Researcher: A strand histidine anchors the binder's tail at this site on the stress responsive alpha-beta barrel domain protein from Candidatus Roizmanbacteria.

The target sequence is: MARWRSGNADVCKTSTAGVRFPHAPPSMIVHLALYKWKKTANKEEVNRIVKKIKLLKNRIEGIKDIKAGENFSKYNLGYSHAFVVFAEDKKSLEKYKNNKTHKEIAIKIERIEEESLGFDFED

The starting minibinder, 86 residues long, is: SRLERRADRVLDRAEAVVAQSTHPDRERAEGFLARSRRRVRRLLRALRRGGDPRILRSQIDQLLDRATELAAALAAGEGDFEFNPI

Folding the sequences together gives this model.
């Protein structure tokens, strides 16, 4: 009675880890950027960058939210700020990355960043 | 060291390609390579001070690969290079 050759959506086997169901809706994309600023970075400019990037959530279709703020973790390793974008899909994330205001902000960040780390995942 | 000389050669070549480019992203690319050189220098210092060579060499190689990709992208007239993770 074992008919497992076709590995399809048998309910008894769907609890097995590592198998993605074909009908599961795609999850949201979470786009994370962590920043360590140069010692010479202007704090007021950083604060303006944070405010400007957060406003983009209202200007780009498919961006669900943008969170950003200062790191208060003891495990910070000198990374003082994080930016998190919640996008519907990769296409929406590309619209965010290619947005004119985003590019202007990105150029300002490039001049003052010491280090950065990107981390993108689906949730 | 051999790794340091290789890193300098790779970065110097990428910088030369970018410096002669007429691409609209030339200045951003120059900044990217300057940041990459700073990070490579820090990793080389960590390696000289006894840091884990497997991790540090891998990180240096990734930075050098990205620098090479940038120079190639600008030379090809491509417009979608990601200069930062924001």
């Amino acid at each position: 009675m074992a008919r497992w050759r076709s590995g399809n959506a048998d309910v008894c086997k769907t609890s097995t880890a590592g198998v993605r169901f074909p009908h599961a809706p795609p999850s949201m994309i979470v786009h994370l950027a962590l920043y360590k600023w140069k010692k010479t970075a202007n704090k007021e400019e950083v604060n303006r960058i944070v405010k400007k990037i957060k406003l983009l959530k209202n200007r780009i279709e498919g961006i669900k939210d943008i969170k950003a703020g200062e790191n208060f973790s003891k495990y910070n390793l000198g990374y003082s700020h994080a930016f998190v974008v919640f996008a519907e899909d990769k296409k929406s994330l590309e619209k965010y990355k290619n947005n004119k205001t985003h590019k202007e902000i990105a150029i300002k960040i490039e001049r003052i960043e010491e280090e950065s780390l990107g981390f993108d995942f689906e949730d | 060291s051999r790794l340091e000389r290789r890193a300098d050669r790779v970065l110097d070549r990428a910088e030369a390609v970018v410096a002669q480019s007429t691409h609209p992203d030339r200045e951003r690319a120059e900044g990217f390579l300057a940041r990459s050189r700073r990070r490579v220098r820090r990793l080389l210092r960590a390696l000289r001070r006894g840091g884990d060579p497997r991790i540090l060499r891998s990180q240096i190689d990734q930075l050098l690969d990205r620098a090479t990709e940038l120079a190639a992208a600008l030379a090809a007239g491509e417009g979608d290079f990601e200069f930062n993770p924001i």

How do they meet?

Modeller: That histidine, target His31, hydrogen-bonds to the backbone of binder Pro85 and Ile86. The binder's second helix presents arginines to target Glu110, Glu113, Glu114 and Glu115. All structures and outcomes here come from computation, not experiment.

Researcher: Binder Arg39, on that helix, forms a salt bridge with target Glu113. What does p.Arg39Tyr do?

Modeller: It is predicted to weaken binding. Tyrosine rests against target Glu115, and binder Arg38 gains bonds to target Glu114, but these apparently cannot replace a positive charge beside an acidic patch. The start remains the running best.

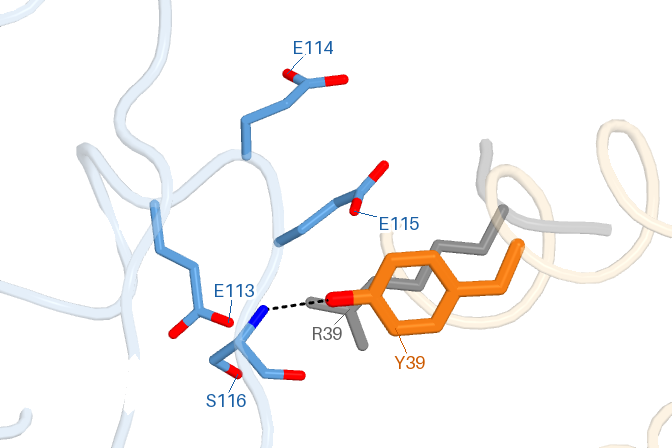
The p.Arg39Tyr site, with the old side chain gray, the new one orange, and target Glu113, Glu114, Glu115 and Ser116 blue. Each close-up shows one of several predicted models, with close polar atoms joined by dashes; the description keeps to bonds found in a majority of the models.

Researcher: And p.Arg28Phe/p.Glu82Leu? Binder Arg28, in helix two, touches target Ile107 and pairs with Glu110, while Glu82 in the tail pairs with target Lys97.

Modeller: This mutant is far less likely to bind, by the model. It cannot be placed reliably on the target. Removing two salt bridges is a plausible cause, though neither substitution can be blamed individually.

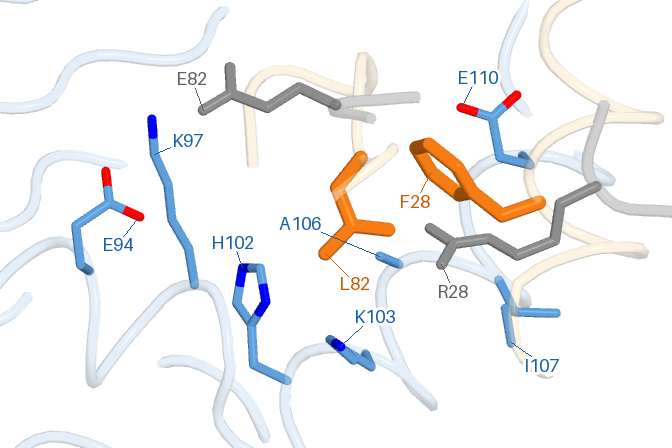
The p.Arg28Phe/p.Glu82Leu sites with target Lys97, Ile107 and Glu110.

Researcher: The binder's terminal Ile86 nestles against target Tyr35, Phe83, Ala106 and Ile109, its backbone bonding to His31, Tyr35, Tyr96 and His102. What about p.Ile86Tyr?

Modeller: Predicted affinity falls sharply. The ring reaches target Ile53 and Ile105, but loses the contact with target Phe83 and the backbone bond to Tyr96. The pocket probably suits a branched aliphatic side chain better than a bulky, polar-tipped ring.

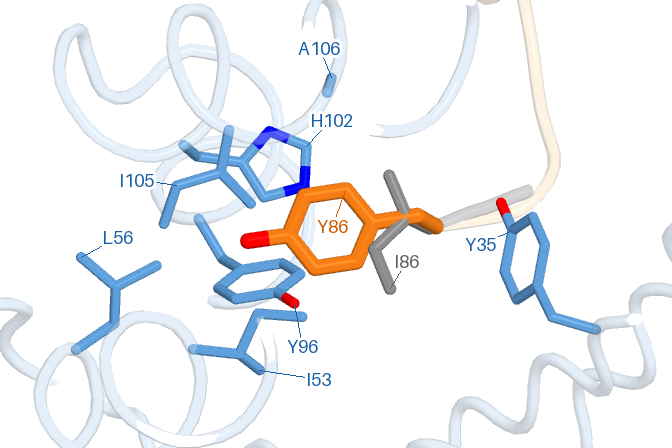
The p.Ile86Tyr site among target Tyr35, Ile53, Tyr96 and His102.

Researcher: Binder Asn84, also in the tail, touches and hydrogen-bonds to target Glu110. How does p.Asn84Ser fare?

Modeller: It is predicted to be beneficial and becomes the running best. Serine bonds to target Tyr35 and Glu113 instead, while binder Phe83 meets target Glu110 and binder Ile86 reaches target Ile53. A smaller side chain may let the tail settle more snugly.

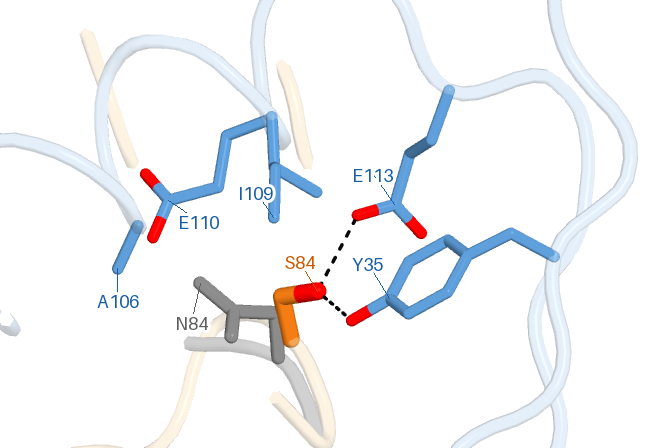
The p.Asn84Ser site beside target Tyr35, Glu110 and Glu113.

Researcher: In helix two, binder Arg35 bonds to the backbone of target Glu110 and pairs with Glu113. What follows from p.Arg35Tyr?

Modeller: The mutant is predicted to bind much more weakly. Tyrosine finds no lasting partner and the binder shifts, suggesting that arginine's reach and charge help position the helix.

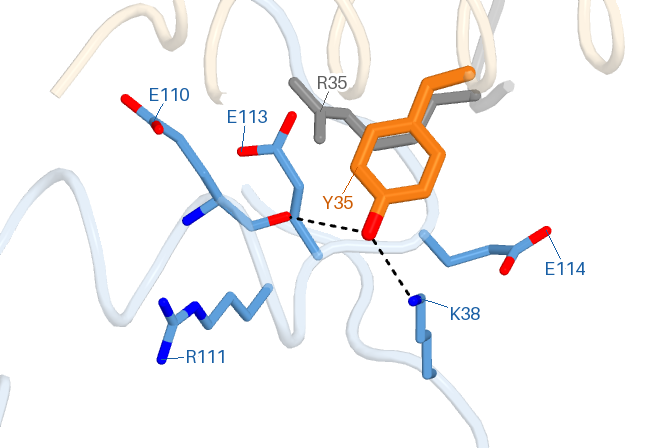
The p.Arg35Tyr site with target Glu110, Glu113 and Glu114.

Researcher: Consider p.Arg39Lys/p.Pro85Tyr. Binder Arg39 now bonds to the backbone of target Ser116, and binder Pro85 lies against target Ala33, Tyr35, Ser116, Leu117 and Gly118.

Modeller: The pair is predicted to be strongly deleterious. Lysine only grazes target Glu115, tyrosine loses proline's packing with target Ala33 and Tyr35, and binder Ser84 loses its hydrogen bonds. The larger ring may unseat the tail, but the lysine could also contribute.

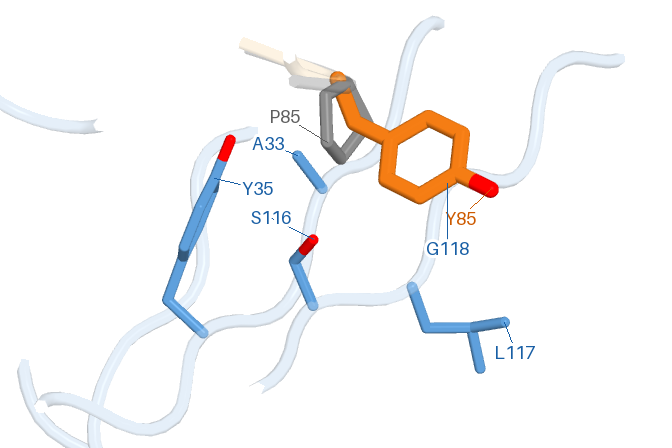
The p.Pro85Tyr site with target Ala33, Tyr35 and Leu117.

Researcher: What of p.Ala73Val, in the binder's third helix, where alanine makes no persistent target contact?

Modeller: It is predicted to be neutral and is not kept. Valine also stays clear of the target, which may explain the tolerance, although some contacts elsewhere lapse.

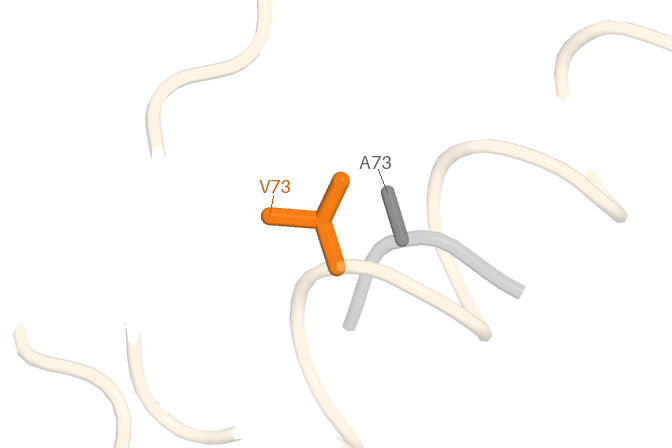
The p.Ala73Val site, with no target residue near enough to draw.

Researcher: Binder Arg57 and Leu74 share that helix and likewise lack steady target contacts. What does p.Arg57Glu/p.Leu74Phe give?

Modeller: Predicted affinity rises, and both substitutions join Ser84 in the running best. Neither new residue engages the target. Binder Ser84 gains contact with target Glu110 and binder Ile86 leaves target Ile53, but the contacts do not explain the gain or show which substitution matters.

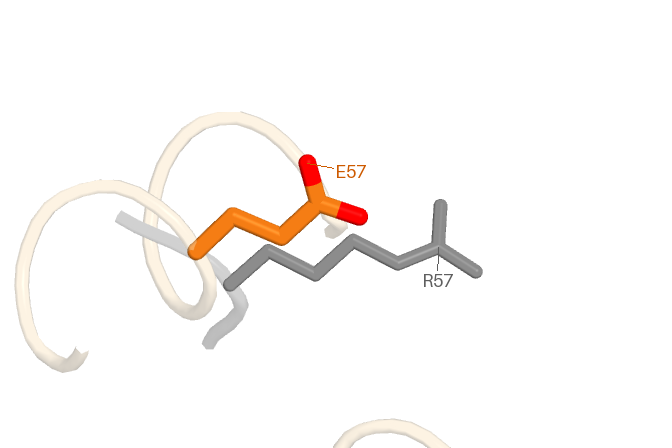
The p.Arg57Glu site, with no target residue within drawing range.

Researcher: How about p.Phe83Tyr/p.Ser84Gln? Both binder residues touch target Glu110, and the serine bonds to target Tyr35 and Glu113.

Modeller: Together they are predicted to weaken binding greatly. Binder Tyr83 loses hold of the target, while glutamine keeps the bond to target Tyr35 but trades Glu113 for Glu110. Its extra length may fit poorly, though this mutant alone cannot separate the substitutions.

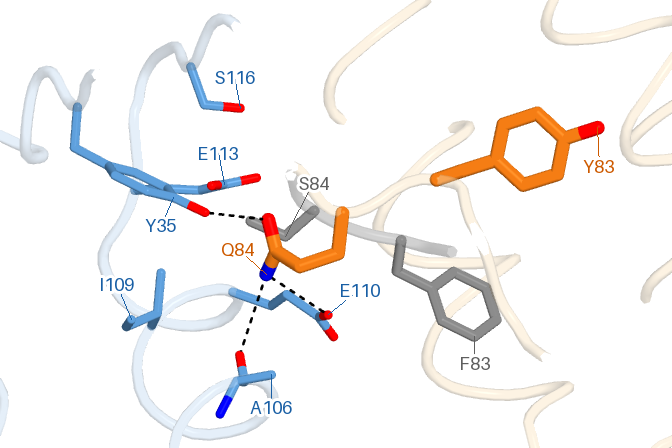
The p.Phe83Tyr/p.Ser84Gln sites near target Tyr35, Glu110 and Glu113.

Researcher: Binder Glu82 pairs with target Lys97 but sits near the similarly charged target Glu94. What happens with p.Glu82Gln?

Modeller: Predicted affinity falls. Glutamine bonds to the backbone of target Lys97, and the binder moves. Despite new salt bridges elsewhere, the original charge pair seems worth more than relief from repulsion.

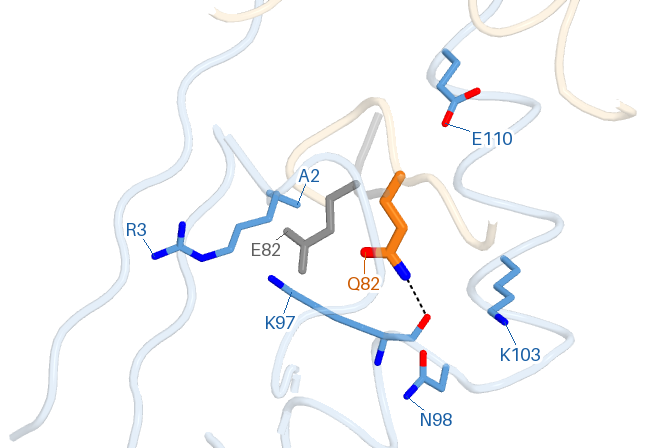
The p.Glu82Gln site with target Lys97, Asn98 and Lys103.

Researcher: And p.Ile86Pro, where the binder's isoleucine fills the pocket lined by target Tyr35, Phe83, Ala106 and Ile109?

Modeller: By the model, binding becomes far less likely. Proline misses target Phe83, and both it and binder Ser84 lack the former hydrogen bonds to target Tyr35. Its short, rigid ring probably underfills the pocket and constrains the terminus.

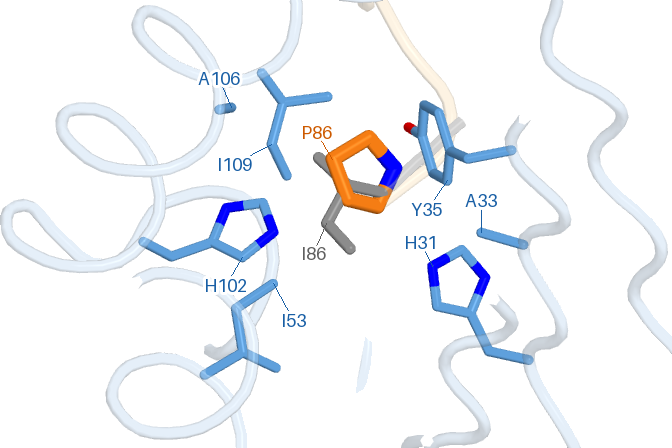
The p.Ile86Pro site among target His31, Tyr35, Ala106 and Ile109.

Researcher: Binder Phe83 leans on target Glu110. What does p.Phe83Tyr do alone?

Modeller: Predicted affinity is about unchanged, so the running best stands. Tyrosine keeps that contact. This points to glutamine as the main problem in p.Phe83Tyr/p.Ser84Gln, by itself or in combination.

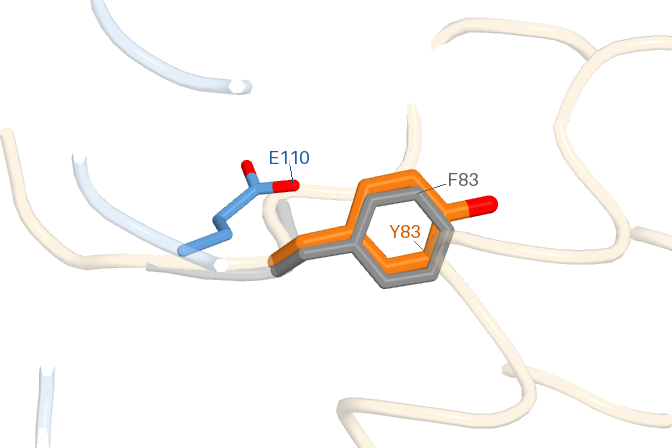
The p.Phe83Tyr site beside target Glu110.

Researcher: Binder Pro85 spans the target's strands at Ala33, Tyr35 and Ser116 through Gly118. How does p.Pro85Val compare?

Modeller: It is predicted to be deleterious. Valine keeps the backbone bond to target His31 but loses Ala33 and Ser116. Proline likely supplies both a matching shape and a useful backbone restraint.

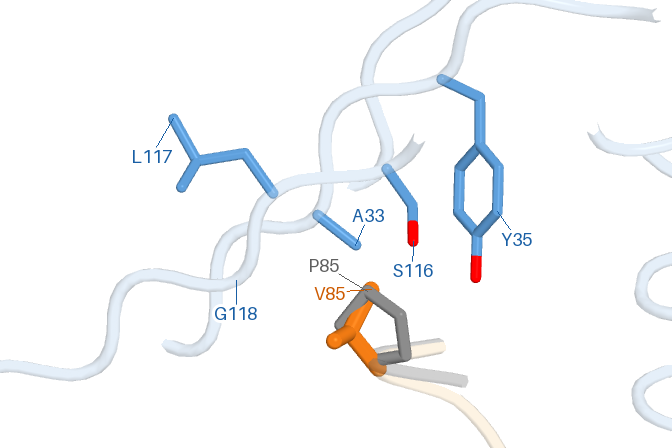
The p.Pro85Val site against target Ala33, Tyr35 and Ser116 through Gly118.

Researcher: Take p.Glu82Tyr/p.Ser84Glu, replacing the binder's partner for target Lys97 and the serine bonded to target Tyr35 and Glu113.

Modeller: This mutant is predicted to bind more weakly. Tyrosine bonds to target Glu94 and Asn98 but forms no salt bridge. Glutamate keeps the bond to target Tyr35 while bringing negative charge near Glu110 and Glu113. Either the lost pairing or the repulsion could be responsible.

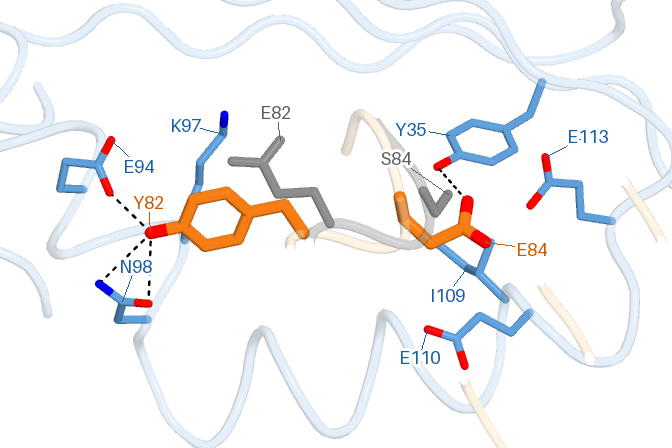
The p.Glu82Tyr/p.Ser84Glu sites with target Glu94, Lys97, Glu110 and Glu113.

Researcher: Binder Leu43, in helix two, has no regular target partner. What about p.Leu43Arg?

Modeller: It is predicted to strengthen binding and enters the running best. The arginine forms a salt bridge with target Glu115, while binder Arg39 pairs with target Glu113 and bonds to the Glu114 backbone. Extending the helix's positive face probably matches more of the acidic patch.

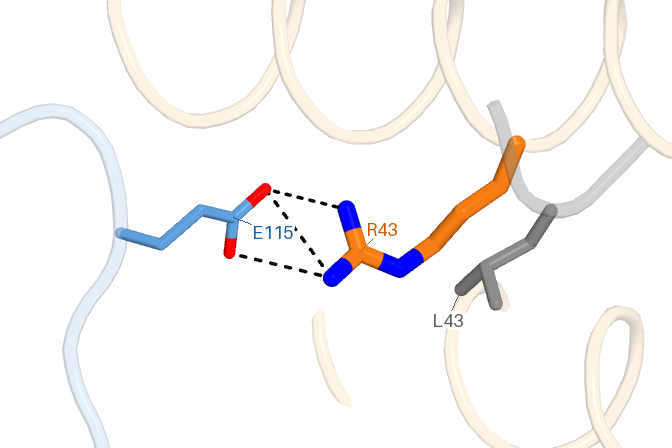
The p.Leu43Arg site beside target Glu115.

Researcher: Binder Arg28 pairs with target Glu110 and touches target Ile107 and the similarly charged Lys103. What does p.Arg28Val do?

Modeller: Predicted affinity falls steeply. Valine touches target Ile107 and Glu110 but cannot pair with a charge. New salt bridges from binder Arg35 and Arg39 apparently do not compensate.

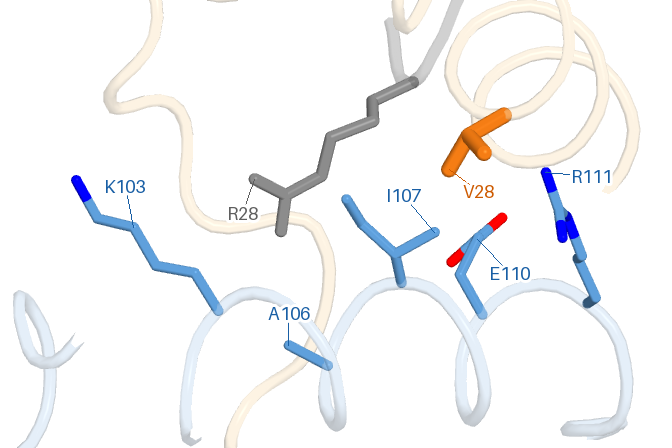
The p.Arg28Val site with target Lys103, Ile107 and Glu110.

Researcher: Which design is best overall?

Modeller: The one carrying p.Leu43Arg/p.Arg57Glu/p.Leu74Phe/p.Asn84Ser, which is predicted to bind far more tightly than the start, with a confidently modelled interface.

Its sequence is: SRLERRADRVLDRAEAVVAQSTHPDRERAEGFLARSRRRVRRRLRALRRGGDPRILESQIDQLLDRATELAAAFAAGEGDFEFSPI

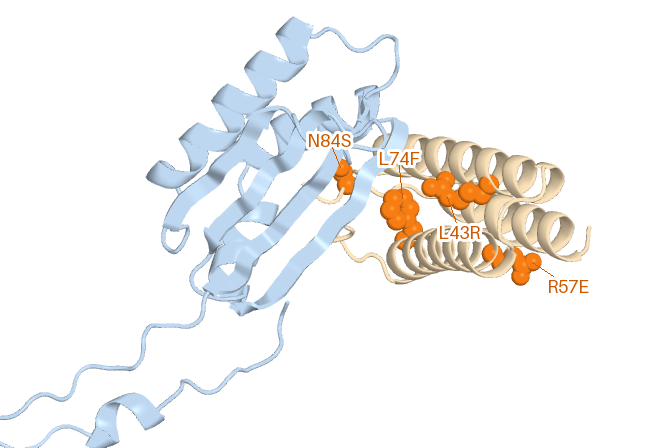
The whole final complex, with the target pale blue, the binder pale orange, and side chains differing from the start as orange spheres.

Researcher: So what does this target want from a binder?

Modeller: The predictions favor a positive helix face and a closely fitted tail. On the helix, that means arginines at binder positions 28, 35, 39 and 43, facing the target's glutamates. Binder Arg42 pairs with them too, though no substitution tests it.

In the tail, they favor glutamate at 82 for target Lys97, a small hydrogen-bonding serine at 84, proline at 85 against the strands, and isoleucine at 86 in the pocket, with the backbone bonded to target His31. Binder position 83 accepts phenylalanine or tyrosine. Binder Glu57 and Phe74 are favored together, for unclear reasons.

The predictions discourage trading salt bridges for uncharged side chains, putting long or acidic residues at 84, and reshaping the side chains at 85 and 86, even when a replacement touches more of the target.